Q: What is the starting design, and how does it sit on its target?

A: It is a nanobody directed at an archaeal DUF1829 domain-containing protein. Nothing here comes from a binding measurement: every structure and outcome is a prediction.

Target sequence: MVSSLFLEDVIIWLDENEIRYTPNAKFTGKSGYDHLFDFVIPKSKRQPERILQAINRPSRDEAQAAAFAWFDTRDVRPPNSRAYAILNDSERDVPPTVIDALQSYDVRSIPWSKREAVVEELTMQDLDCINTFG

Starting nanobody: QVQLQESGGGLVQSGGSLRLSCAASRNIGSIFYMGWYRQAPGNQRELVASIIIDVPMDYVDSVKGRFTISRDIAENTVYLQMNSLNPEDTAVYYCKGLALRGRRLESYWGKGTQVTVSS

Computed backbone of the complex, before any changes:
Amino acid sequence: MVSSLFLEDVIIWLDENEIRYTPNAKFTGKSGYDHLFDFVIPKSKRQPERILQAINRPSRDEAQAAAFAWFDTRDVRPPNSRAYAILNDSERDVPPTVIDALQSYDVRSIPWSKREAVVEELTMQDLDCINTFG
Amino acid sequence: QVQLQESGGGLVQSGGSLRLSCAASRNIGSIFYMGWYRQAPGNQRELVASIIIDVPMDYVDSVKGRFTISRDIAENTVYLQMNSLNPEDTAVYYCKGLALRGRRLESYWGKGTQVTVSS
Repeated sequence: MVSSLFLEDVIIWLDENEIRYTPNAKFTGKSGYDHLFDFVIPKSKRQPERILQAINRPSRDEAQAAAFAWFDTRDVRPPNSRAYAILNDSERDVPPTVIDALQSYDVRSIPWSKREAVVEELTMQDLDCINTFG
Repeated sequence: QVQLQESGGGLVQSGGSLRLSCAASRNIGSIFYMGWYRQAPGNQRELVASIIIDVPMDYVDSVKGRFTISRDIAENTVYLQMNSLNPEDTAVYYCKGLALRGRRLESYWGKGTQVTVSS
């Protein structure tokens, strides 16, 4: 059961911004551990693969789990794949230790309240059609 | 029914050494994180050292250069080598593990082992 309305909120937000993704993507990491990622945004000519995880109750333990999933998986993904954690800050601020833990493993933290700052980055797919001159 | 078991604590003179061990029960699923925490009377429990597969180990500043964490992944056992101990290291030391069972993140704690450093 998806026990959190937060994951649903993230799904709605991605859909409203027309961000295409594969939900619940499973990858076997270099350790042999299977990892489930909430959203995978495919690479395009202009943007690398972007892998998103939603964390409803940000804690150090949840940050360490997300960081492990990424670090164990990144060597088996296409080069330059990027990882993001969307952190629910609706009820309380995200502790700095959560952000520090994610950053030390190259997982970009995105507080839910600041999600609009990354919309363009997540929506950029193939921009070649934009540059066509008539 | 203990899932993590610490050993190796005791009484030691200032400047001495101890080696703590934390063995995971073979009934625990795959543990990706193991760490040592300590709590002195009247204080909050604090991280001492941690280890994650293929990621940097964290140490609290007060133990850097004196304590070394290591892990036997095959046996799900973590060790803490404590050198140059001083009375401020006196605390109950707890082992912590994190595992994923399906989609659930599970946290496991040992019952703790007392370390007492006399002056």

Numbering runs sequentially along each chain, not by an antibody scheme. The binder's Phe32 in CDR1, with Ile52 and Ile53 in CDR2, packs against the target's helical Phe68. CDR3 reaches the target's acidic Asp61 and Glu62, and its strand residues Tyr33 and Leu36.

Q: What does leucine in place of the binder's Ile52 do?

A: The calculation disfavors it. Ile52 rests on the target's Phe68, whereas the leucine design has no reliable pose, so the contacts cannot say why.

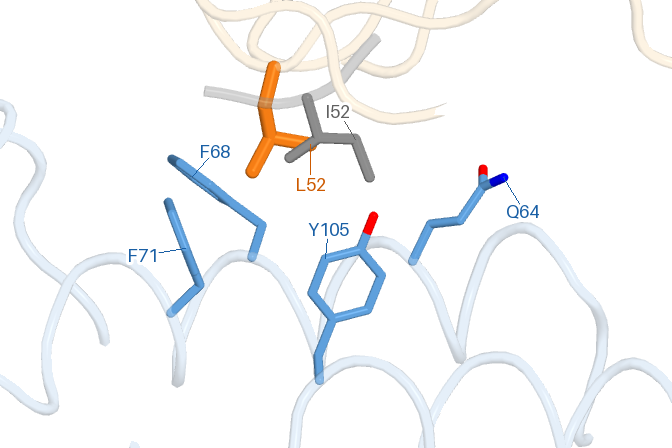
Leucine in place of Ile52 near the target's Gln64, Phe68, Phe71 and Tyr105, with the old side chain gray, the new orange and target residues blue. The close-ups each come from a single predicted structure, whose polar contacts are dashed; a bond that most other predictions lack is treated as absent in the text.

Q: What about leucine in place of Phe32, threonine in place of Ile53, alanine in place of Val55 and proline in place of Asp58?

A: This design comes out far behind in the prediction, with no convincing placement. It shrinks two side chains that cover the target's Phe68 and removes the charge paired with its Arg60. Either could matter.

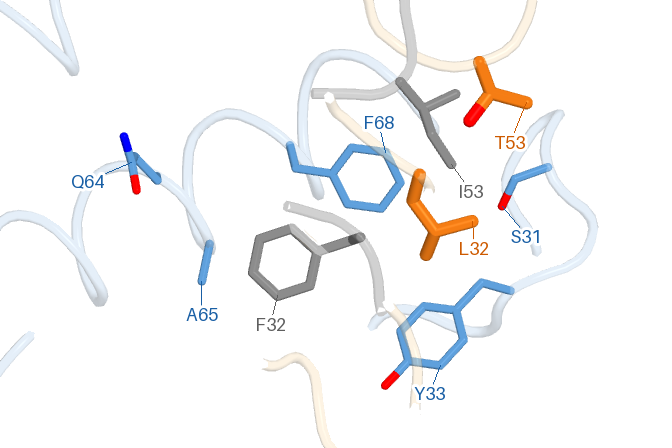
Leucine in place of Phe32 and threonine in place of Ile53, near the target's Tyr33, Ala65 and Phe68.

Q: And arginine in place of Leu100, in CDR3?

A: It is favored by the calculation and becomes the running best. Leucine packs on the target's Tyr33 and hydrogen-bonds to it through the backbone. Arginine instead forms a salt bridge with the target's Glu62, suggesting that positive charge suits this acidic patch.

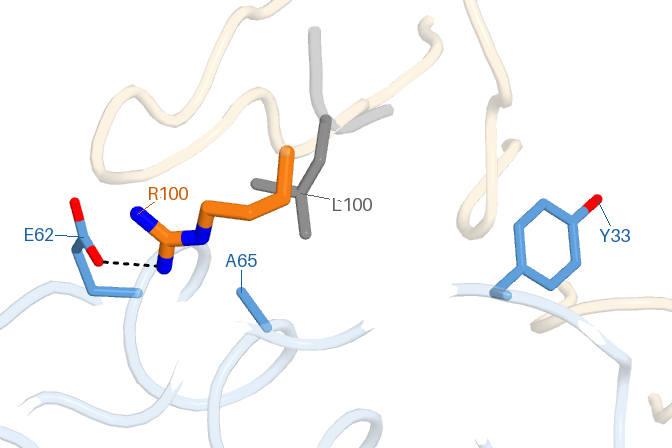
Arginine in place of Leu100, with the target's Tyr33, Glu62 and Ala65.

Q: Keeping Arg100, how about leucine in place of Phe32, proline in place of Tyr33, methionine in place of Ile52 and isoleucine in place of Leu105?

A: The design comes out behind. The pose shifts, with Pro33 reaching the target's Phe68 and Met52 moving to its Gln64, Ala67 and Tyr105. Ile105 keeps leucine's partners, but Leu32 has no stable contact, a loss that may outweigh the new packing.

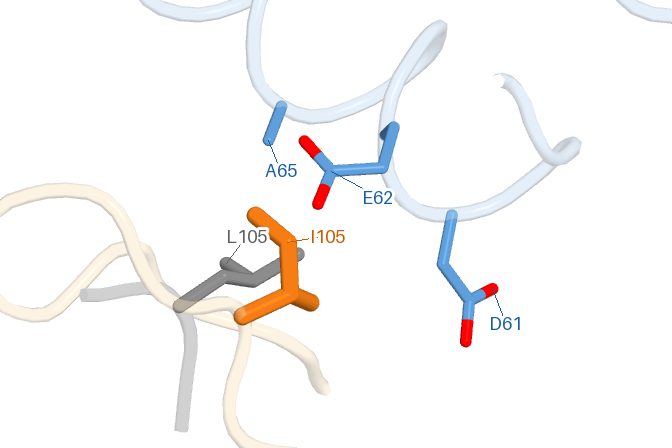
Isoleucine in place of Leu105, beside the target's Asp61, Glu62 and Ala65.

Q: What happens with phenylalanine in place of Ile53?

A: The calculation disfavors it. The ring retains contact with the target's Phe68 and adds its Ser31, so the contacts leave the setback unexplained.

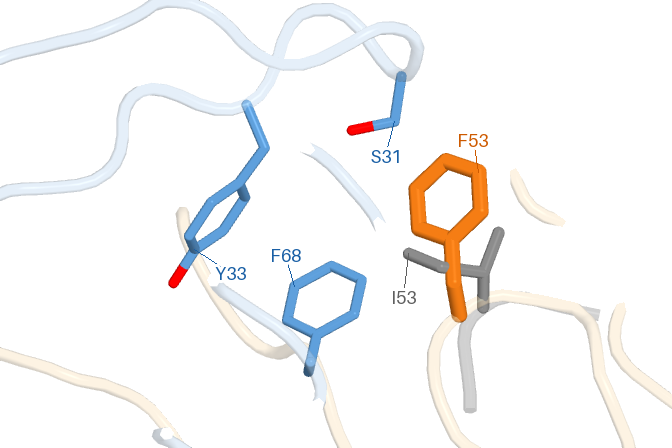
Phenylalanine in place of Ile53, with the target's Ser31, Tyr33 and Phe68.

Q: And lysine in place of Leu98 with isoleucine in place of Leu105?

A: This pair comes out far ahead in the prediction and becomes the running best. Lys98 packs on the target's Asp61 as leucine did, and adds a salt bridge while the binder's Lys96 loses its own. Ile105 keeps the same partners. The pose shifts: Ile52 leaves the target's Phe68, while the binder's Arg26 and Ser30 gain hydrogen bonds to the target's Ser31 backbone and His35, respectively. Lysine's charge plausibly helps, but neither substitution is isolated.

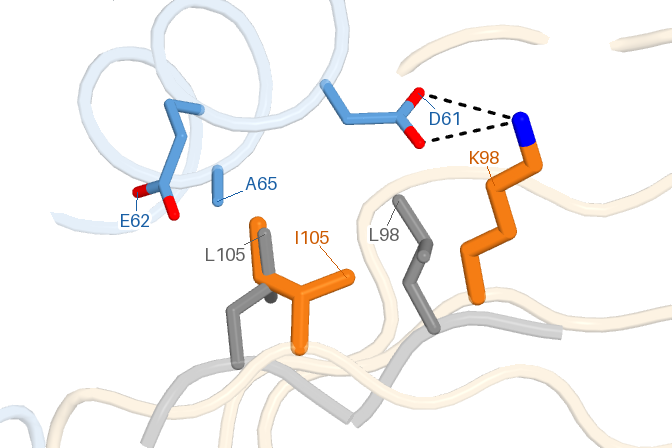
Lysine in place of Leu98 and isoleucine in place of Leu105, with the target's Asp61, Glu62 and Ala65.

Q: From there, what about serine in place of Arg26, tryptophan in place of Asp54, phenylalanine in place of Arg100 and proline in place of Arg103?

A: The design is strongly disfavored and finds no dependable pose. In the running best, these binder residues hydrogen-bond to the target's Ser31, Tyr105, Gln53 and Asn24, respectively, and Arg103 also pairs with its Asp38. Removing so many polar links probably explains the drop.

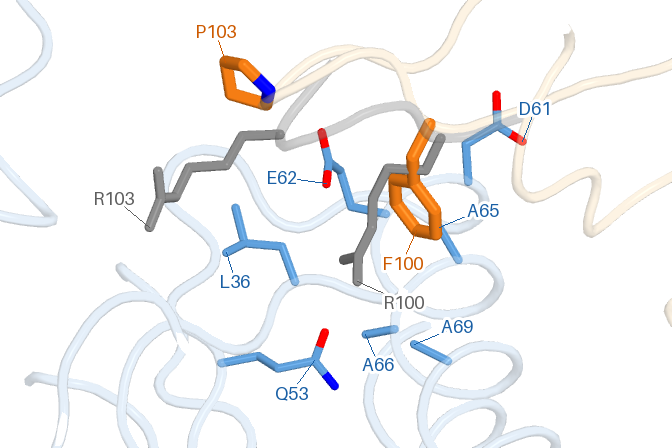
Phenylalanine in place of Arg100 and proline in place of Arg103, overlaid on the earlier pose near the target's Leu36, Gln53 and Ala65.

Q: How does leucine in place of Gly29 fare with serine in place of Arg103?

A: It comes out far behind. Position 29 loses its backbone hydrogen bond to the target's Tyr33, and short Ser103 gives up the target's Asn24, Leu36 and Asp38. The binder's Arg100 trades the target's Gln53 for a salt bridge with Glu62, apparently too little compensation.

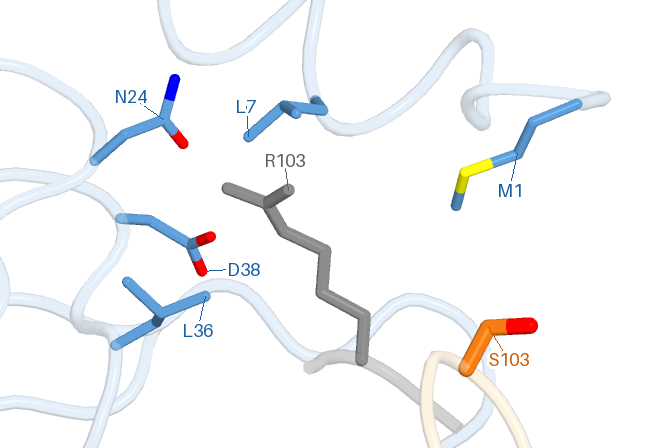
Serine in place of Arg103, with the target's Asn24, Leu36 and Asp38.

Q: And glutamate in place of Phe32 with methionine in place of Asp54?

A: The calculation heavily disfavors them, and the pose is uncertain. Phe32 lies across the target's Asp61, Gln64, Ala65 and Phe68, where a carboxylate would likely be unwelcome. Methionine also lacks the aspartate oxygens that can hydrogen-bond to the target's Tyr105.

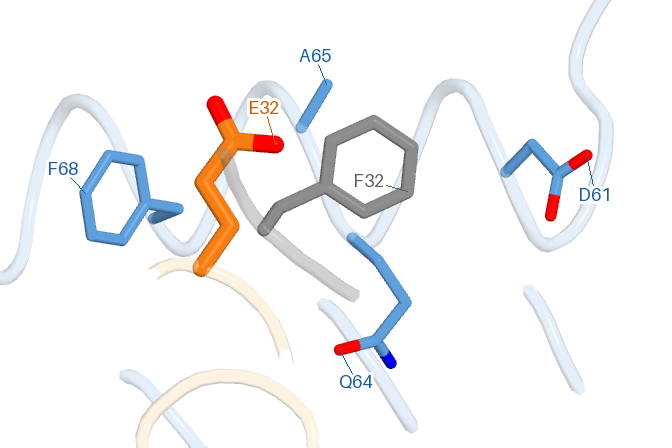
Glutamate in place of Phe32, among the target's Asp61, Gln64, Ala65 and Phe68.

Q: What about glutamine in place of Arg100 and tyrosine in place of Ile105?

A: They come out far behind in the prediction. Gln100 still touches the target's Ala65 but loses the bond to its Gln53, and Tyr105 of the binder lacks isoleucine's contact with the target's Asp61. Lost charge, added bulk or both may be responsible.

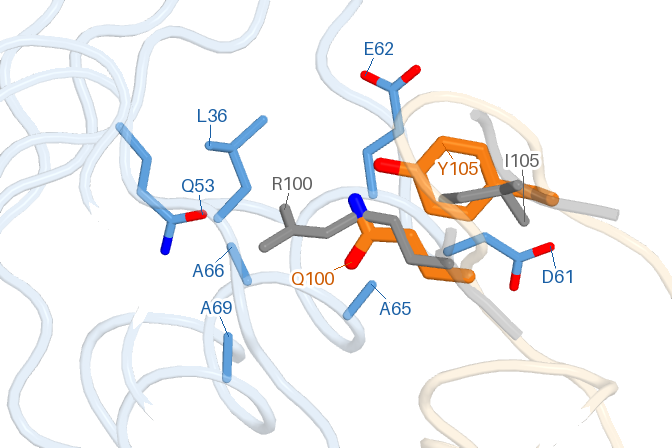
Glutamine in place of Arg100 and tyrosine in place of Ile105, near the target's Gln53, Asp61, Glu62 and Ala65.

Q: And glutamine in place of Arg26 with leucine in place of Ile31?

A: The prediction is about level, so the running best stays. Gln26 hydrogen-bonds to the target's Tyr33 instead of its Ser31, perhaps a fair exchange. Either side chain at binder position 31 only grazes the target.

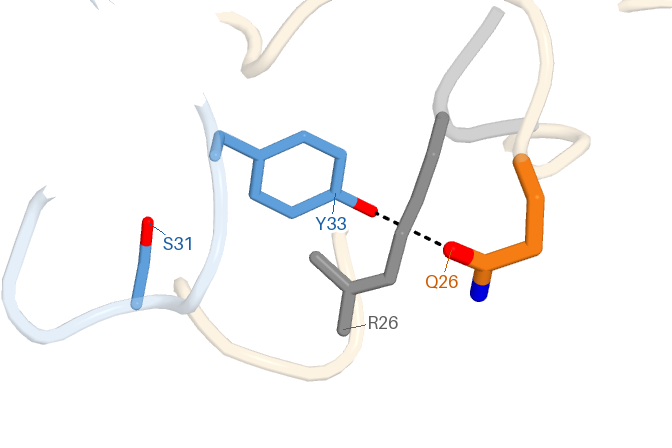
Glutamine in place of Arg26, with the target's Ser31 and Tyr33.

Q: How about serine in place of Phe32 and valine in place of Ile53?

A: This design is strongly disfavored. Ser32 misses the target's Asp61 and Phe68, and Val53 loses its Ala67. The smaller side chains probably leave the helical face poorly covered.

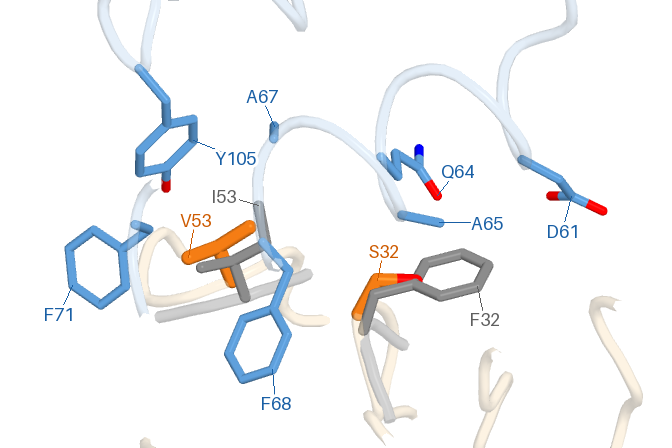
Serine in place of Phe32 and valine in place of Ile53, near the target's Asp61, Ala67 and Phe68.

Q: What of leucine in place of Ile52, phenylalanine in place of Ile53, lysine in place of Pro56 and glutamate in place of Asp58?

A: Together they come out ahead and become the running best. Leu52 keeps the target's Gln64, and Phe53 keeps its Ala67, Phe68, Phe71 and Tyr105. Lys56 and Glu58 make no lasting contact. The binder's Asp54 lets go, but Val55 gains the target's Phe71, and framework residues Arg71 and Ile73 reach its Tyr33. Leu52 and Phe53 each fell behind alone in the earlier pose, so their effect seems to depend on context.

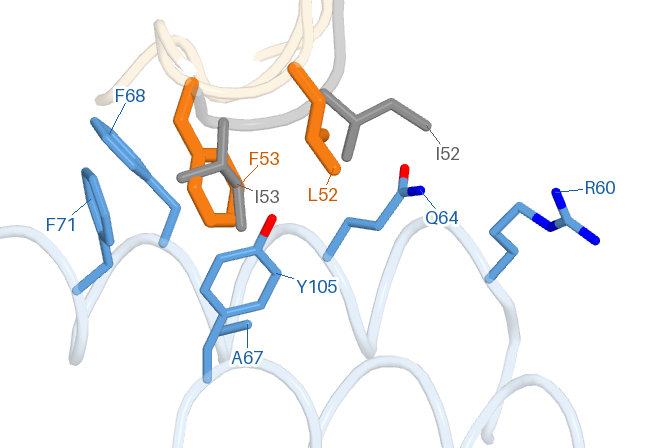
Leucine in place of Ile52 and phenylalanine in place of Ile53, with the target's Gln64, Phe68, Phe71 and Tyr105.

Q: On that design, what about valine in place of Gly29, asparagine in place of Phe32, serine in place of Val55 and lysine in place of Arg103?

A: The result is far behind in the prediction. Asn32 loses the target's Asp61 and Gln64, Ser55 loses its Phe71, and Val29 only brushes the surface. Lys103 preserves the salt bridge to the target's Asp38, so lost packing seems the likelier cause.

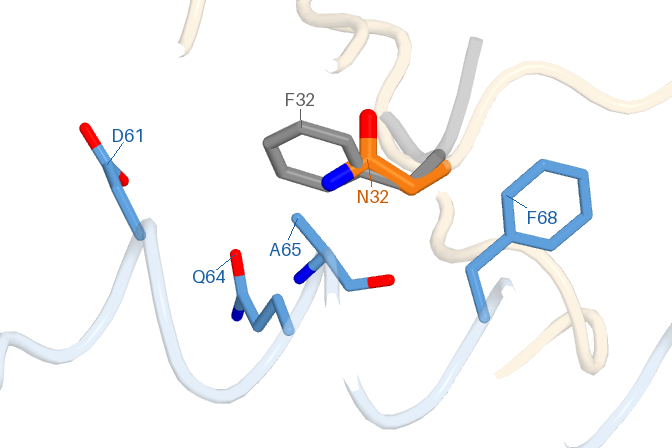
Asparagine in place of Phe32, with the target's Asp61, Gln64, Ala65 and Phe68.

Q: And lysine in place of Gly29?

A: It is disfavored by the calculation. Like glycine, lysine hardly meets the target's Tyr33, but the binder's Arg26 and Ser30 stop packing on that ring. A side chain here may disturb the loop's shape.

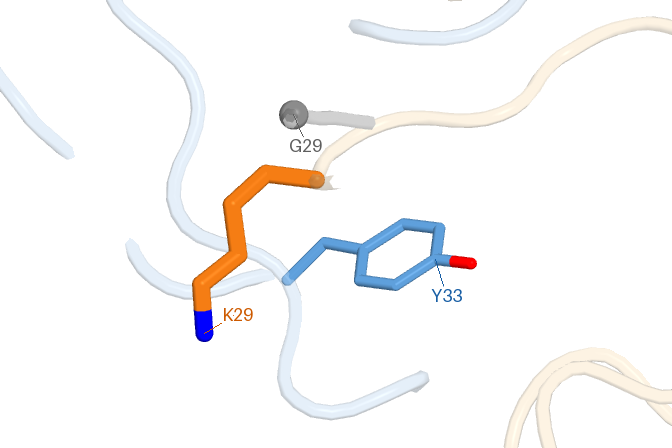
Lysine in place of Gly29, beside the target's Tyr33.

Q: Which design is best overall?

A: The one carrying Leu52, Phe53, Lys56, Glu58, Lys98, Arg100 and Ile105. It comes out far ahead of the start, with a confidently predicted interface.

Its sequence: QVQLQESGGGLVQSGGSLRLSCAASRNIGSIFYMGWYRQAPGNQRELVASILFDVKMEYVDSVKGRFTISRDIAENTVYLQMNSLNPEDTAVYYCKGKARRGRRIESYWGKGTQVTVSS

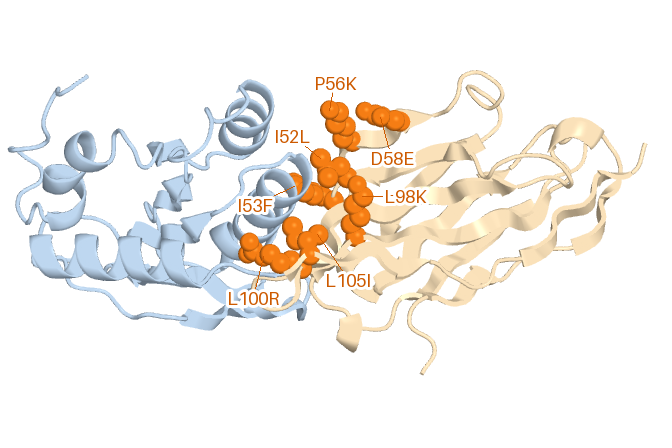
The final complex, with the target pale blue, the binder pale orange and side chains that differ from the start as orange spheres.

Q: What does this target want from a binder?

A: The predictions favor hydrophobic cover over the target's helical face around Phe68 and Phe71, supplied by the binder's Phe32, Phe53 and Val55, with Leu52 and Ile105 alongside. They also favor positive side chains in CDR3: Lys98 at the target's Asp61, Arg100 near its Gln53 and Glu62, and Arg103 at its Asp38. CDR1 and the framework hold the target's Tyr33, with either arginine or glutamine tolerated at binder position 26.

The calculation argues against replacing Gly29 or Phe32, shrinking position 53, or stripping charge from CDR3. Most of those warnings rest on combined substitutions, and only the one for Gly29 has a single substitution behind it.